The target is a SpoIIIAH-like family protein from Calditerricola satsumensis; the sequence below may be one domain of it.

Target sequence: MREEMRARQHEELLDVLASAEASAEAVAEAKKKLDALEDAASAEMQLEELIKAEGYADAVVMQQNGRVNVVVKAAELKPDQVLAIIHLVSNHLNISGRDVTVSFKP

The binding site combines a helix, two stretches of strand and the loops beside them. The helix offers a nonpolar face: P79, V82, L83 and I86. The strands supply R67 and N69, then the run V100, T101, V102, S103 and F104. The loops add A75, E76, L77 and R98. So a binder meets greasy patches, polar groups and two positively charged arginines, R67 and R98.

The binder is a nanobody, numbered straight along its chain. Every structure here, and every verdict on binding, comes from computer prediction, not from measurement.

Starting binder sequence: QVQLQESGGGLVQAGGSLRLSCAASEHIDNIFSAGWFRQAPGKEREFVAAIGLADGDTYYADSVKGRFTISRDNAKRTQYLQMSSLKPEDTAVYYCAASRAYTLGDDDEFYDYWGQGTQVTVSS

Modelled complex:
């Protein structure tokens, strides 16, 4: 889901960059959006690795609508584990912990 | 199916106070957040307040800040909404909500369990 939507958006922005008919302003805006998309994907991958390094078998981090959703592979999470994940994500992305949602799946 | 049940609604004069309570029909494992929403006649349901159960952190809609307080008694698994300085604009059906995720999100999609609502009516 995340990869499919981002792949479509990525291709659309590349099409603008390759267009002979696009204005200089449209090309600059497309490049800016493309860079942001790549930066978000890189940050999500870094966070997923940091979370897994804490002892989780798998983790998915998704940024959407100014919020961050984290799902970790675990049978359960304790409150201190939830808070540790929130702090790791909020510090890495320089956002409020209020904007981080944490859940788990076994 | 697990359901949440609100209580404590009713008729109150402007400037008055009410305390809403919410409990589950049976135990729900792994609840990390609780919330309150409300819906006035002819309007969409809107966020009121949320509390994260891991740390007790809270978030309030601007329209209720300073007047409403959300709280949770984890031992009783009961959440509360203390409403003070009530205004006629606070008249609505109030819904409690709970989530298996830790969230202070103000969108109803973040919440997994819902009550059927309790009417609060504030008269002038």
């Amino acid at each position: 889901m995340r990869e499919e939507m981002r792949a479509r958006q990525h291709e659309e922005l590349l099409d603008v960059l390759a267009s002979a008919e696009a204005s200089a302003e449209a090309v600059a805006e497309a490049k800016k959006k493309l860079d942001a998309l790549e930066d978000a994907a890189s940050a999500e991958m870094q966070l997923e690795e940091l979370i897994k390094a804490e002892g989780y078998a798998d983790a998915v981090v998704m940024q959407q609508n100014g919020r961050v959703n984290v799902v970790v592979k675990a049978a359960e999470l304790k409150p201190d584990q939830v808070l540790a994940i929130i702090h790791l994500v909020s510090n890495h992305l320089n956002i409020s912990g209020r904007d981080v949602t944490v859940s788990f799946k076994p | 199916q697990v359901q949440l049940q609100e209580s404590g609604g009713g008729l109150v004069q402007a400037g008055g106070s009410l305390r809403l309570s919410c409990a589950a029909s049976e135990h729900i494992d792994n609840i990390f957040s609780a919330g309150w929403f409300r819906q006035a006649p002819g309007k969409e349901r809107e966020f009121v307040a949320a509390i994260g159960l891991a740390d007790g952190d809270t978030y309030y809609a601007d329209s209720v800040k300073g007047r409403f307080t959300i709280s949770r008694d984890n031992a009783k698994r009961t959440q509360y909404l203390q409403m003070s300085s009530l205004k006629p604009e606070d008249t609505a059906v109030y819904y409690c909500a709970a989530s298996r995720a830790y969230t202070l999100g103000d969108d109803d999609e973040f919440y997994d369990y819902w009550g059927q609502g309790t009417q609060v009516t504030v008269s002038s």

In the starting model, the binder's CDR1 places N30 against the target's F104 and F32 against L77 and V82. In CDR2, A54 and D55 meet the helix, while Y59 lies on R98. CDR3 does much of the rest: A101 on S103, Y102 on V82 and I86, T103 on T101, L104 on R98, and D106 in a salt bridge with R67. The best design so far is called the incumbent, and each new design is made from it.

Problem: The first design carries D57->E in CDR2 and F110->Y in CDR3. One lengthens an acidic side chain; the other adds a hydroxyl to an aromatic ring. Do they help?

Solution: Together they are expected to enhance affinity, and this design becomes the incumbent. The contacts don't say why. Residue 57 has no steady partner on the target before or after, and residue 110 only grazes the target's R67, N69 and T101 in both versions. Neither change can be credited alone.

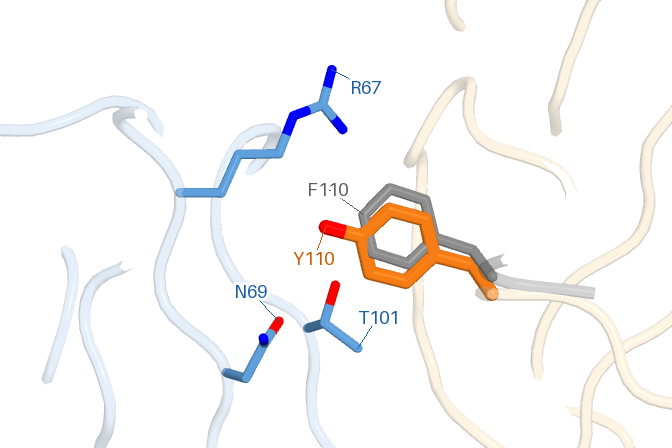
F110->Y in CDR3, old side chain gray and new one orange, near the target's R67, N69 and T101 in blue. The close-ups each come from a single predicted structure, whose polar contacts are dashed; some don't hold up in repeat predictions, and the text doesn't count them.

Problem: Next come A54->V in CDR2 with A101->N and G105->D in CDR3. What do a larger nonpolar group, an amide and a new acid do together?

Solution: Predicted affinity decreases, and the incumbent stays. A54 rests on the target's P79, V82 and L83, but V54 keeps only P79. N101 still packs on S103, and D105 touches R67 no more firmly than glycine did. Elsewhere, Y102 gains V100, while N30 loses F104, D55 loses L83 and D106 loses its salt bridge with R67. Valine's extra bulk may sit poorly against the helix, though the three changes are not separated.

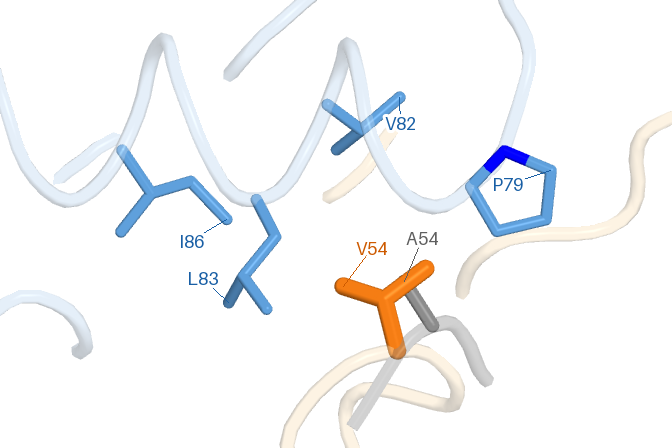
A54->V in CDR2, facing P79, V82, L83 and I86 on the target's helix.

Problem: D55->G, L104->K and D106->N remove two acids from the binder and add a base. How does a site with two arginines respond?

Solution: This design is expected to reduce affinity greatly, so the incumbent is kept. In the incumbent, D55 packs on the target's L83, L104 on R98, and D106 pairs with R67. The variant's placement is too uncertain to read any new contacts. A likely reason is charge: the binder becomes more positive where the target is already positive. Which change costs most is unknown.

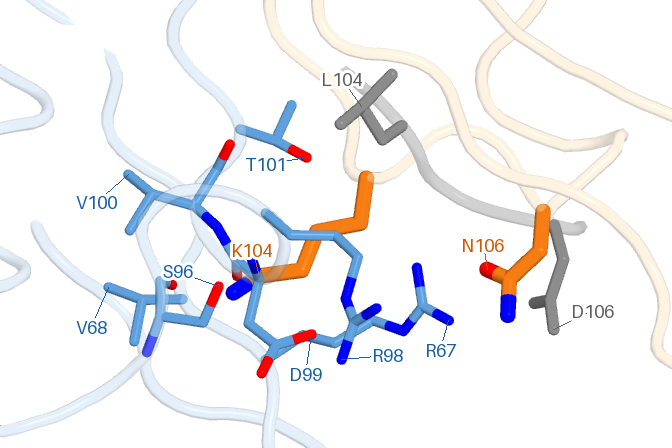
L104->K and D106->N, laid onto the earlier design's pose, near the target's R67, R98 and T101.

Problem: A101->Y stands alone here, putting a large aromatic side chain where CDR3 has a small one. Is there room for it?

Solution: Apparently not: predicted affinity decreases sharply, and the change is dropped. A101 packs on the target's S103 in the incumbent, whereas the model cannot settle where Y101 would go. Since nothing else changes, the loss belongs to this position. The simplest inference is that tyrosine is too big for the space alanine fills.

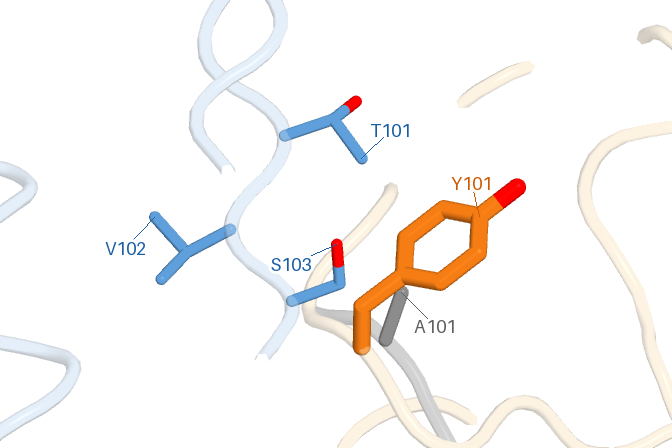
A101->Y in CDR3, beside the target's T101, V102 and S103.

Problem: N30->S shortens a polar side chain in CDR1, and G105->R brings a long, positive one to CDR3. Does the added reach pay?

Solution: The pair is expected to hurt, and the incumbent holds. S30 still packs on the target's F104, as N30 does. R105 makes far more contact than glycine, packing on R67 and hydrogen bonding to N69, yet it also sets a positive charge close to R67's own. That repulsion probably outweighs the new contacts, although N30->S was not tested separately.

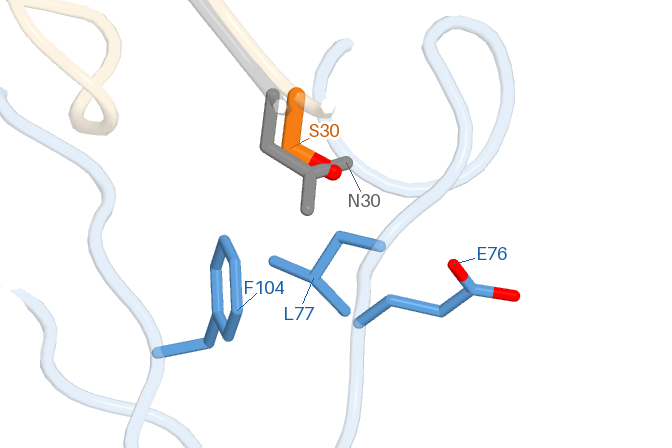
N30->S in CDR1, near the target's E76, L77 and F104.

Problem: A54->L, D55->Y and A101->F all put larger side chains at the interface. Does the extra surface help?

Solution: Not by this prediction: affinity is expected to fall by a large margin, and the incumbent remains. It has A54 on the target's P79, V82 and L83, D55 on L83, and A101 on S103. None of the replacements can be placed reliably. Crowding is the likely trouble, in keeping with the large loss from A101->Y alone, but the shares of A54->L and D55->Y stay unknown.

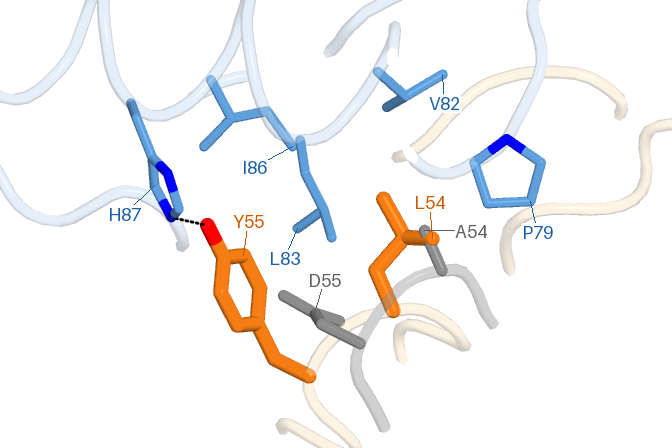
A54->L and D55->Y in CDR2, facing P79, V82, L83, I86 and H87 of the target.

Problem: N30->M, D55->L and Y110->L exchange polar or charged side chains for nonpolar ones in all three loops. Does a greasier binder do better?

Solution: Predicted affinity decreases, and none of these changes is carried forward. In the incumbent, N30 packs on the target's F104, D55 on L83, and Y110 lies loosely by R67, N69 and T101. The variant's contacts are not clear enough to compare, so they offer no firm explanation and no way to share out the blame.

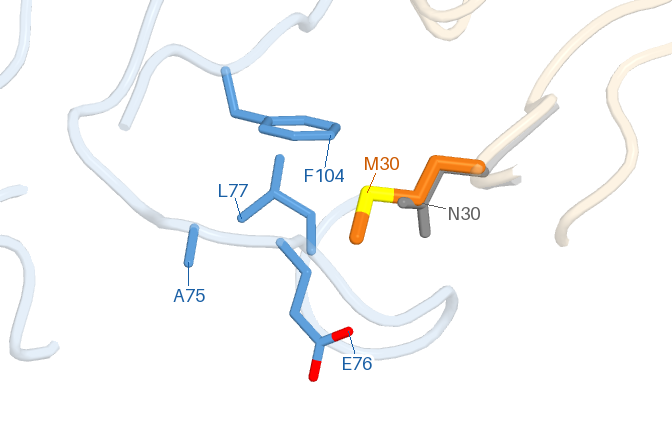
N30->M in CDR1, near A75, E76, L77 and F104 of the target.

Problem: L104->M keeps a nonpolar side chain in CDR3, while G105->N gives its neighbor an amide. Is anything gained?

Solution: Predicted affinity is essentially unchanged, so the incumbent stays. M104 packs on the target's R98 just as L104 does. N105 now packs on R67, and Y110 gains packing and a hydrogen bond with N69. Leucine and methionine are similar in size and polarity, which may be why that exchange is tolerated; the extra contacts bring no clear benefit.

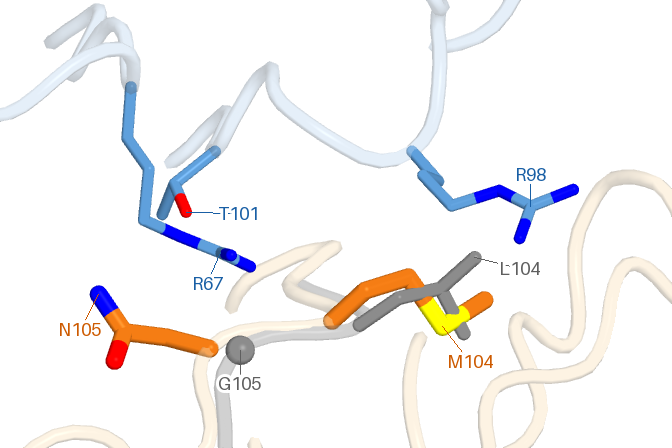
L104->M and G105->N in CDR3, near the target's R67, R98 and T101.

Problem: Y59->S replaces a large aromatic residue in CDR2 with a small polar one. Y59 packs on the target's R98, so what happens when that packing goes?

Solution: The change is expected to help, and the design becomes the new incumbent. S59 hardly reaches R98, but E57 now forms a salt bridge with it and the backbone of T58 hydrogen bonds to it. Y110 also gains a hydrogen bond to N69, while D106 loses its salt bridge with R67. The smaller serine may leave R98 freer to meet the acid at 57, a better match for its charge.

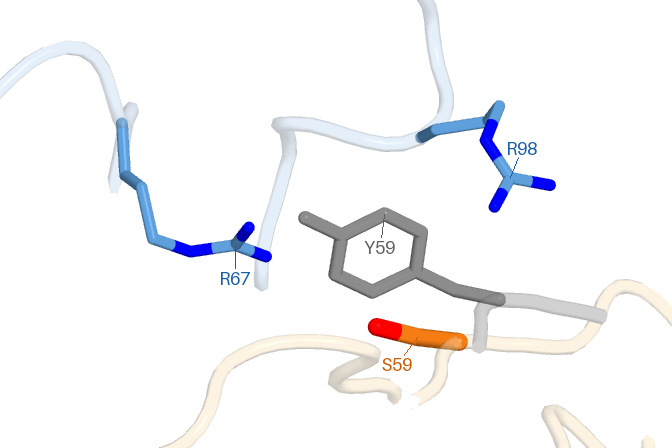
Y59->S in CDR2, beside the target's R67 and R98.

Problem: D29->S, D55->N and D107->S strip three negative charges from the binder. Does it need them?

Solution: This design comes out about level with the incumbent in predicted affinity, and is not adopted. Residues 29 and 107 have no steady contact with the target in either version. N55 packs on L83 as D55 does. The hydrogen bond from Y110 to N69 disappears without a clear penalty. Perhaps these charges matter little because none is paired with a positive group on the target.

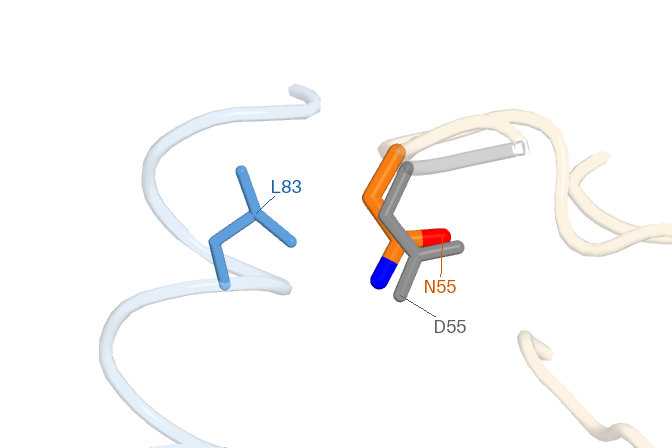
D55->N in CDR2, beside the target's L83.

Problem: F32->Y adds a hydroxyl in CDR1, E57->M removes an acid from CDR2, and Y110->D puts one into CDR3. Can the interface absorb all three?

Solution: No: predicted affinity decreases by a wide margin, and the incumbent is kept. Y32 holds on to the target's L77 and V82, adds F104 and bonds to the backbone of L77, but leaves K78 and P79. M57 packs on R98 without the salt bridge E57 had. D110 loses the hydrogen bond to N69 and only brushes T101. N30 and R100 also lose contacts. Giving up the charge pairing at R98 is a plausible cost, but the combination hides each change's share.

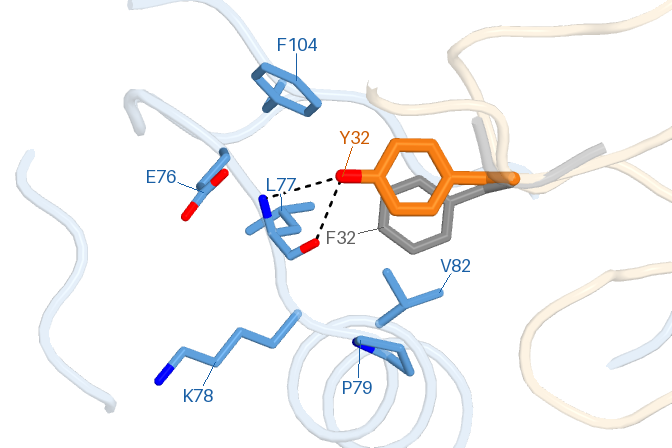
F32->Y in CDR1, near E76, L77, K78, P79, V82 and F104 of the target.

Problem: D55->N is now made alone, trading an acid for a neutral amide of similar size. Does the charge at 55 count?

Solution: Hardly, it seems: no clear shift in affinity is predicted, and the incumbent stays. Both D55 and N55 pack on the target's L83. Because L83 is nonpolar, it gives the acid no charge to pair with, which fits the flat result.

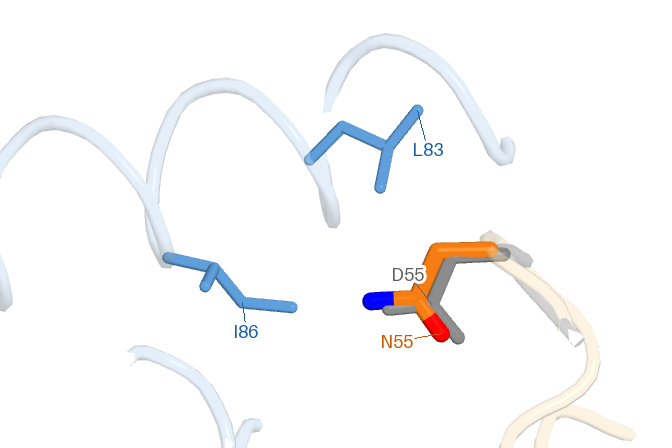
D55->N in CDR2, near L83 and I86 on the target's helix.

Problem: A54->I enlarges a nonpolar side chain in CDR2, while A101->N and G105->Q bring amides to CDR3. Do new polar contacts win?

Solution: The design is expected to reduce affinity, so the incumbent survives. On paper it gains a good deal: I54 adds V82 to P79 and L83, N101 hydrogen bonds to the target's S103, Q105 bonds to R67 and to the backbone of R98, and D106 regains its salt bridge with R67. N30 trades its packing on E76 and F104, and its bond to the backbone of L77, for a bond to E76. These contacts don't explain the loss, a reminder that a longer list need not mean higher predicted affinity.

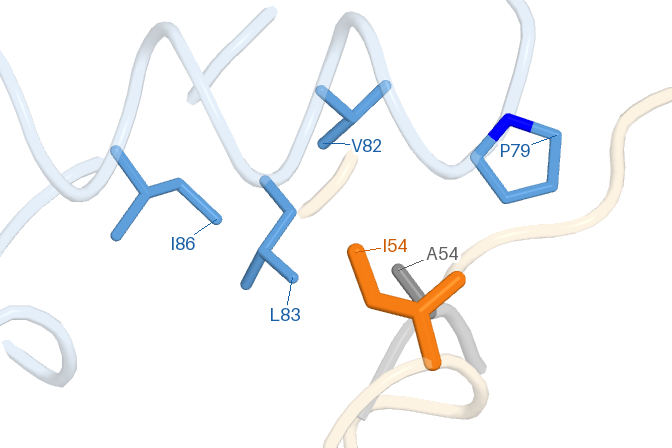
A54->I in CDR2, against the target's P79, V82, L83 and I86.

Problem: D107->S, made alone, removes an acid from CDR3. Is this charge useful at a distance?

Solution: Predicted affinity barely moves, and the incumbent is retained. Neither D107 nor S107 has a steady contact with the target. With no partner to lose, a flat result is unsurprising.

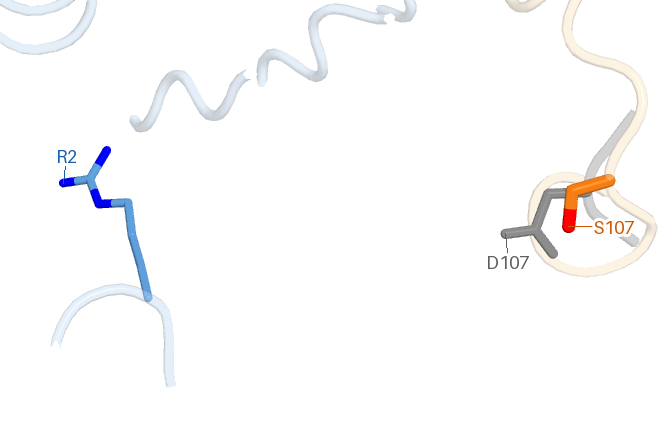
D107->S in CDR3, with the target's R2 shown nearby.

Problem: Y102->R swaps an aromatic side chain in CDR3 for a long, positively charged one. Can arginine take over from tyrosine?

Solution: It is expected to hurt badly, and the change is rejected. Y102 packs on the target's V82 and I86, and its backbone hydrogen bonds to the backbone of V102. No dependable placement emerges for R102. As this is the only change, the loss is tied to position 102; a charged group is probably a poor match for nonpolar V82 and I86.

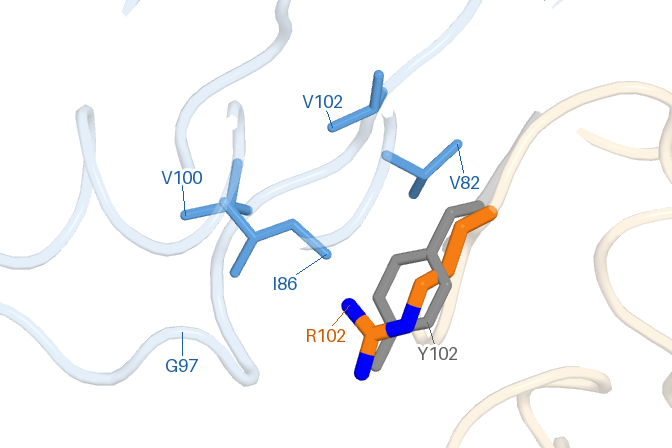
Y102->R in CDR3, laid onto the earlier design's pose, near V82, I86, V100 and V102 of the target.

Problem: L104->Y puts an aromatic ring where CDR3 has a leucine. Could it stack on a nearby arginine?

Solution: The model gives no sign of it: predicted affinity decreases steeply, and the incumbent stays. L104 packs on the target's R98, but Y104 has no reliable position. Tyrosine is bulkier than leucine or methionine, so it may not fit here. The loss is due to this change alone.

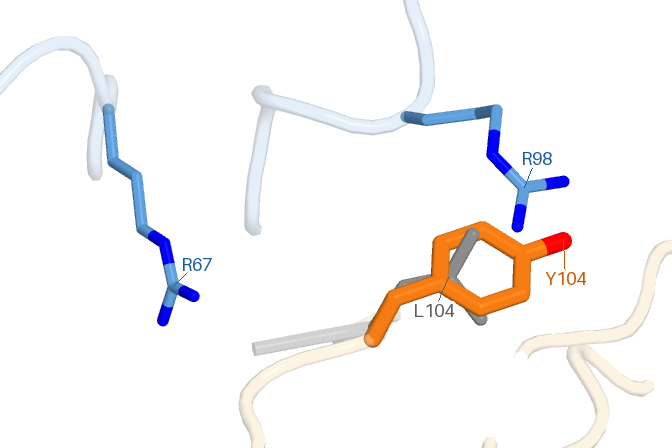
L104->Y in CDR3, near the target's R67 and R98.

Problem: F32->A and A101->G cut back one side chain in CDR1 and another in CDR3. How much does the interface rely on them?

Solution: Enough that the pair is expected to reduce affinity, leaving the incumbent in place. F32 packs on the target's L77, K78, P79 and V82, whereas A32 keeps only V82. A101 packs on S103, but G101 merely skims V82, V102 and F104. N30 also loses its contacts with E76, L77 and F104. Lost nonpolar surface is a reasonable explanation, though the two changes cannot be told apart.

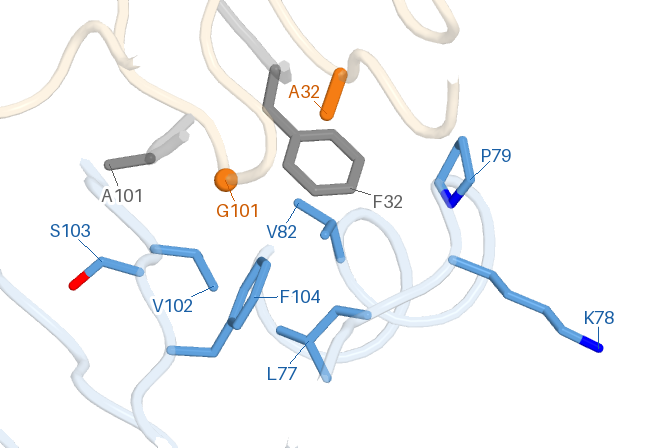
F32->A and A101->G, near the target's L77, P79, V82, S103 and F104.

Problem: D29->S and F32->L in CDR1 join G105->D in CDR3. What do a smaller nonpolar residue and a new acid do together?

Solution: The design is expected to enhance affinity, and it replaces the incumbent. L32 packs on the target's V82 and F104, giving up L77, K78 and P79. D105 packs on R67 and forms a salt bridge with it, where G105 barely made contact. S29, like D29, has no steady partner, and N30 loses its bond to the backbone of L77. Opposite charges at 105 and R67 offer a likely reason, but no single change is isolated.

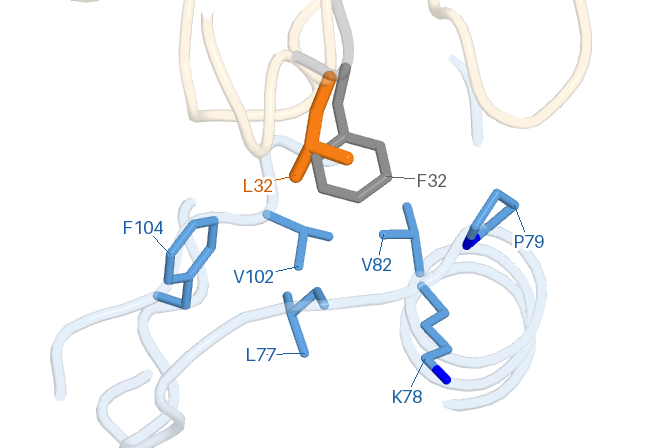
F32->L in CDR1, near L77, K78, P79, V82 and F104 of the target.

Problem: A54->I enlarges a CDR2 side chain, Y102->A cuts one down in CDR3, and D105->E lengthens an acid there. Does the interface adapt?

Solution: Predicted affinity decreases heavily, and the incumbent stands. It has A54 on the target's P79, V82 and L83, Y102 on V82 and I86, and D105 paired with R67. The variant's own contacts cannot be read with confidence. Losing the aromatic surface of Y102 is a likely contributor, since Y102->R alone is also predicted to be very costly, but the parts played by A54->I and D105->E remain open.

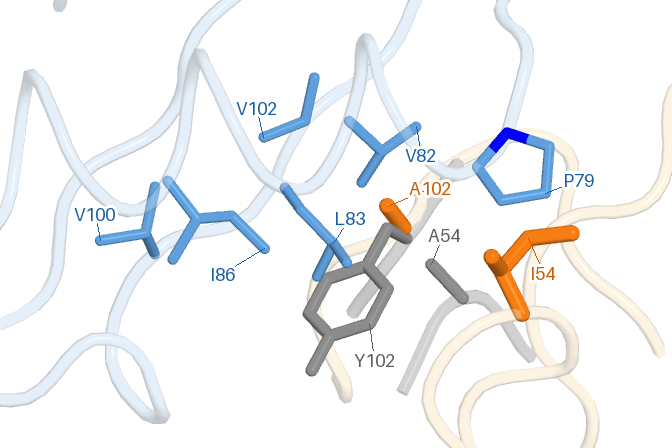
Y102->A and A54->I, laid onto the earlier design's pose, near the target's P79, V82, L83, I86 and V102.

The overall best is the design that brought in D29->S, F32->L and G105->D, on top of D57->E, F110->Y and Y59->S. Its predicted affinity is far higher than the starting design's, though its modelled interface is only moderately confident.

Best binder sequence: QVQLQESGGGLVQAGGSLRLSCAASEHISNILSAGWFRQAPGKEREFVAAIGLADGETSYADSVKGRFTISRDNAKRTQYLQMSSLKPEDTAVYYCAASRAYTLDDDDEYYDYWGQGTQVTVSS

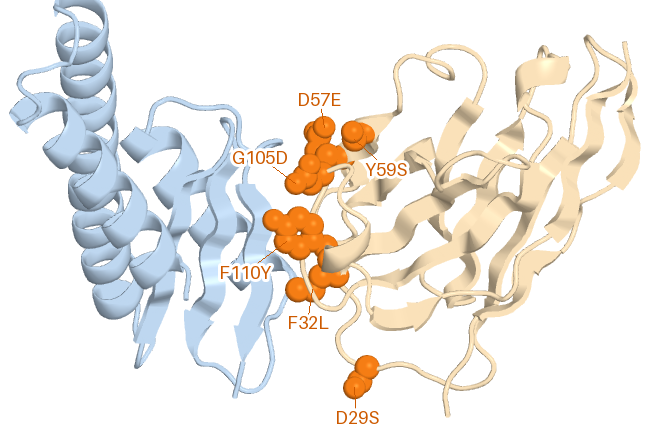
The whole complex, target pale blue and binder pale orange, with side chains that differ from the start as orange spheres.

What does this target want from a binder? Along the helix, the predictions favor nonpolar contact of the right size. Y102 carries much of it, against V82 and I86, and replacing it with arginine is predicted to be very costly. Position 54 seems to favor small alanine: valine, leucine and isoleucine all appear in weaker-ranked designs, though never alone. Position 32 calls for a nonpolar side chain with some substance; leucine belongs to the best design, while alanine and tyrosine appear only in losing combinations. At 55, aspartate and asparagine are predicted to serve about equally well.

Near S103, the predictions favor keeping A101. Tyrosine there is predicted to be harmful by itself, and phenylalanine, asparagine and glycine occur only in designs that lose ground.

The two arginines favor acids. E57 pairs with R98 once Y59 becomes serine, and D105 pairs with R67 in the best design. An acid at 105 is no guarantee, because the same G105->D also sits in an earlier losing combination. Arginine at 105 looks unwise, as it crowds R67 with like charge. Beside R98, position 104 favors leucine, with methionine a probable equal; tyrosine is to be avoided, and lysine is suspect.

Y110 is worth keeping for its contacts with N69 and T101, although its own contribution is never isolated. Charges at 29 and 107 appear to matter little. Above all, the predictions favor matching size and charge to each spot over simply adding bulk or collecting more contacts.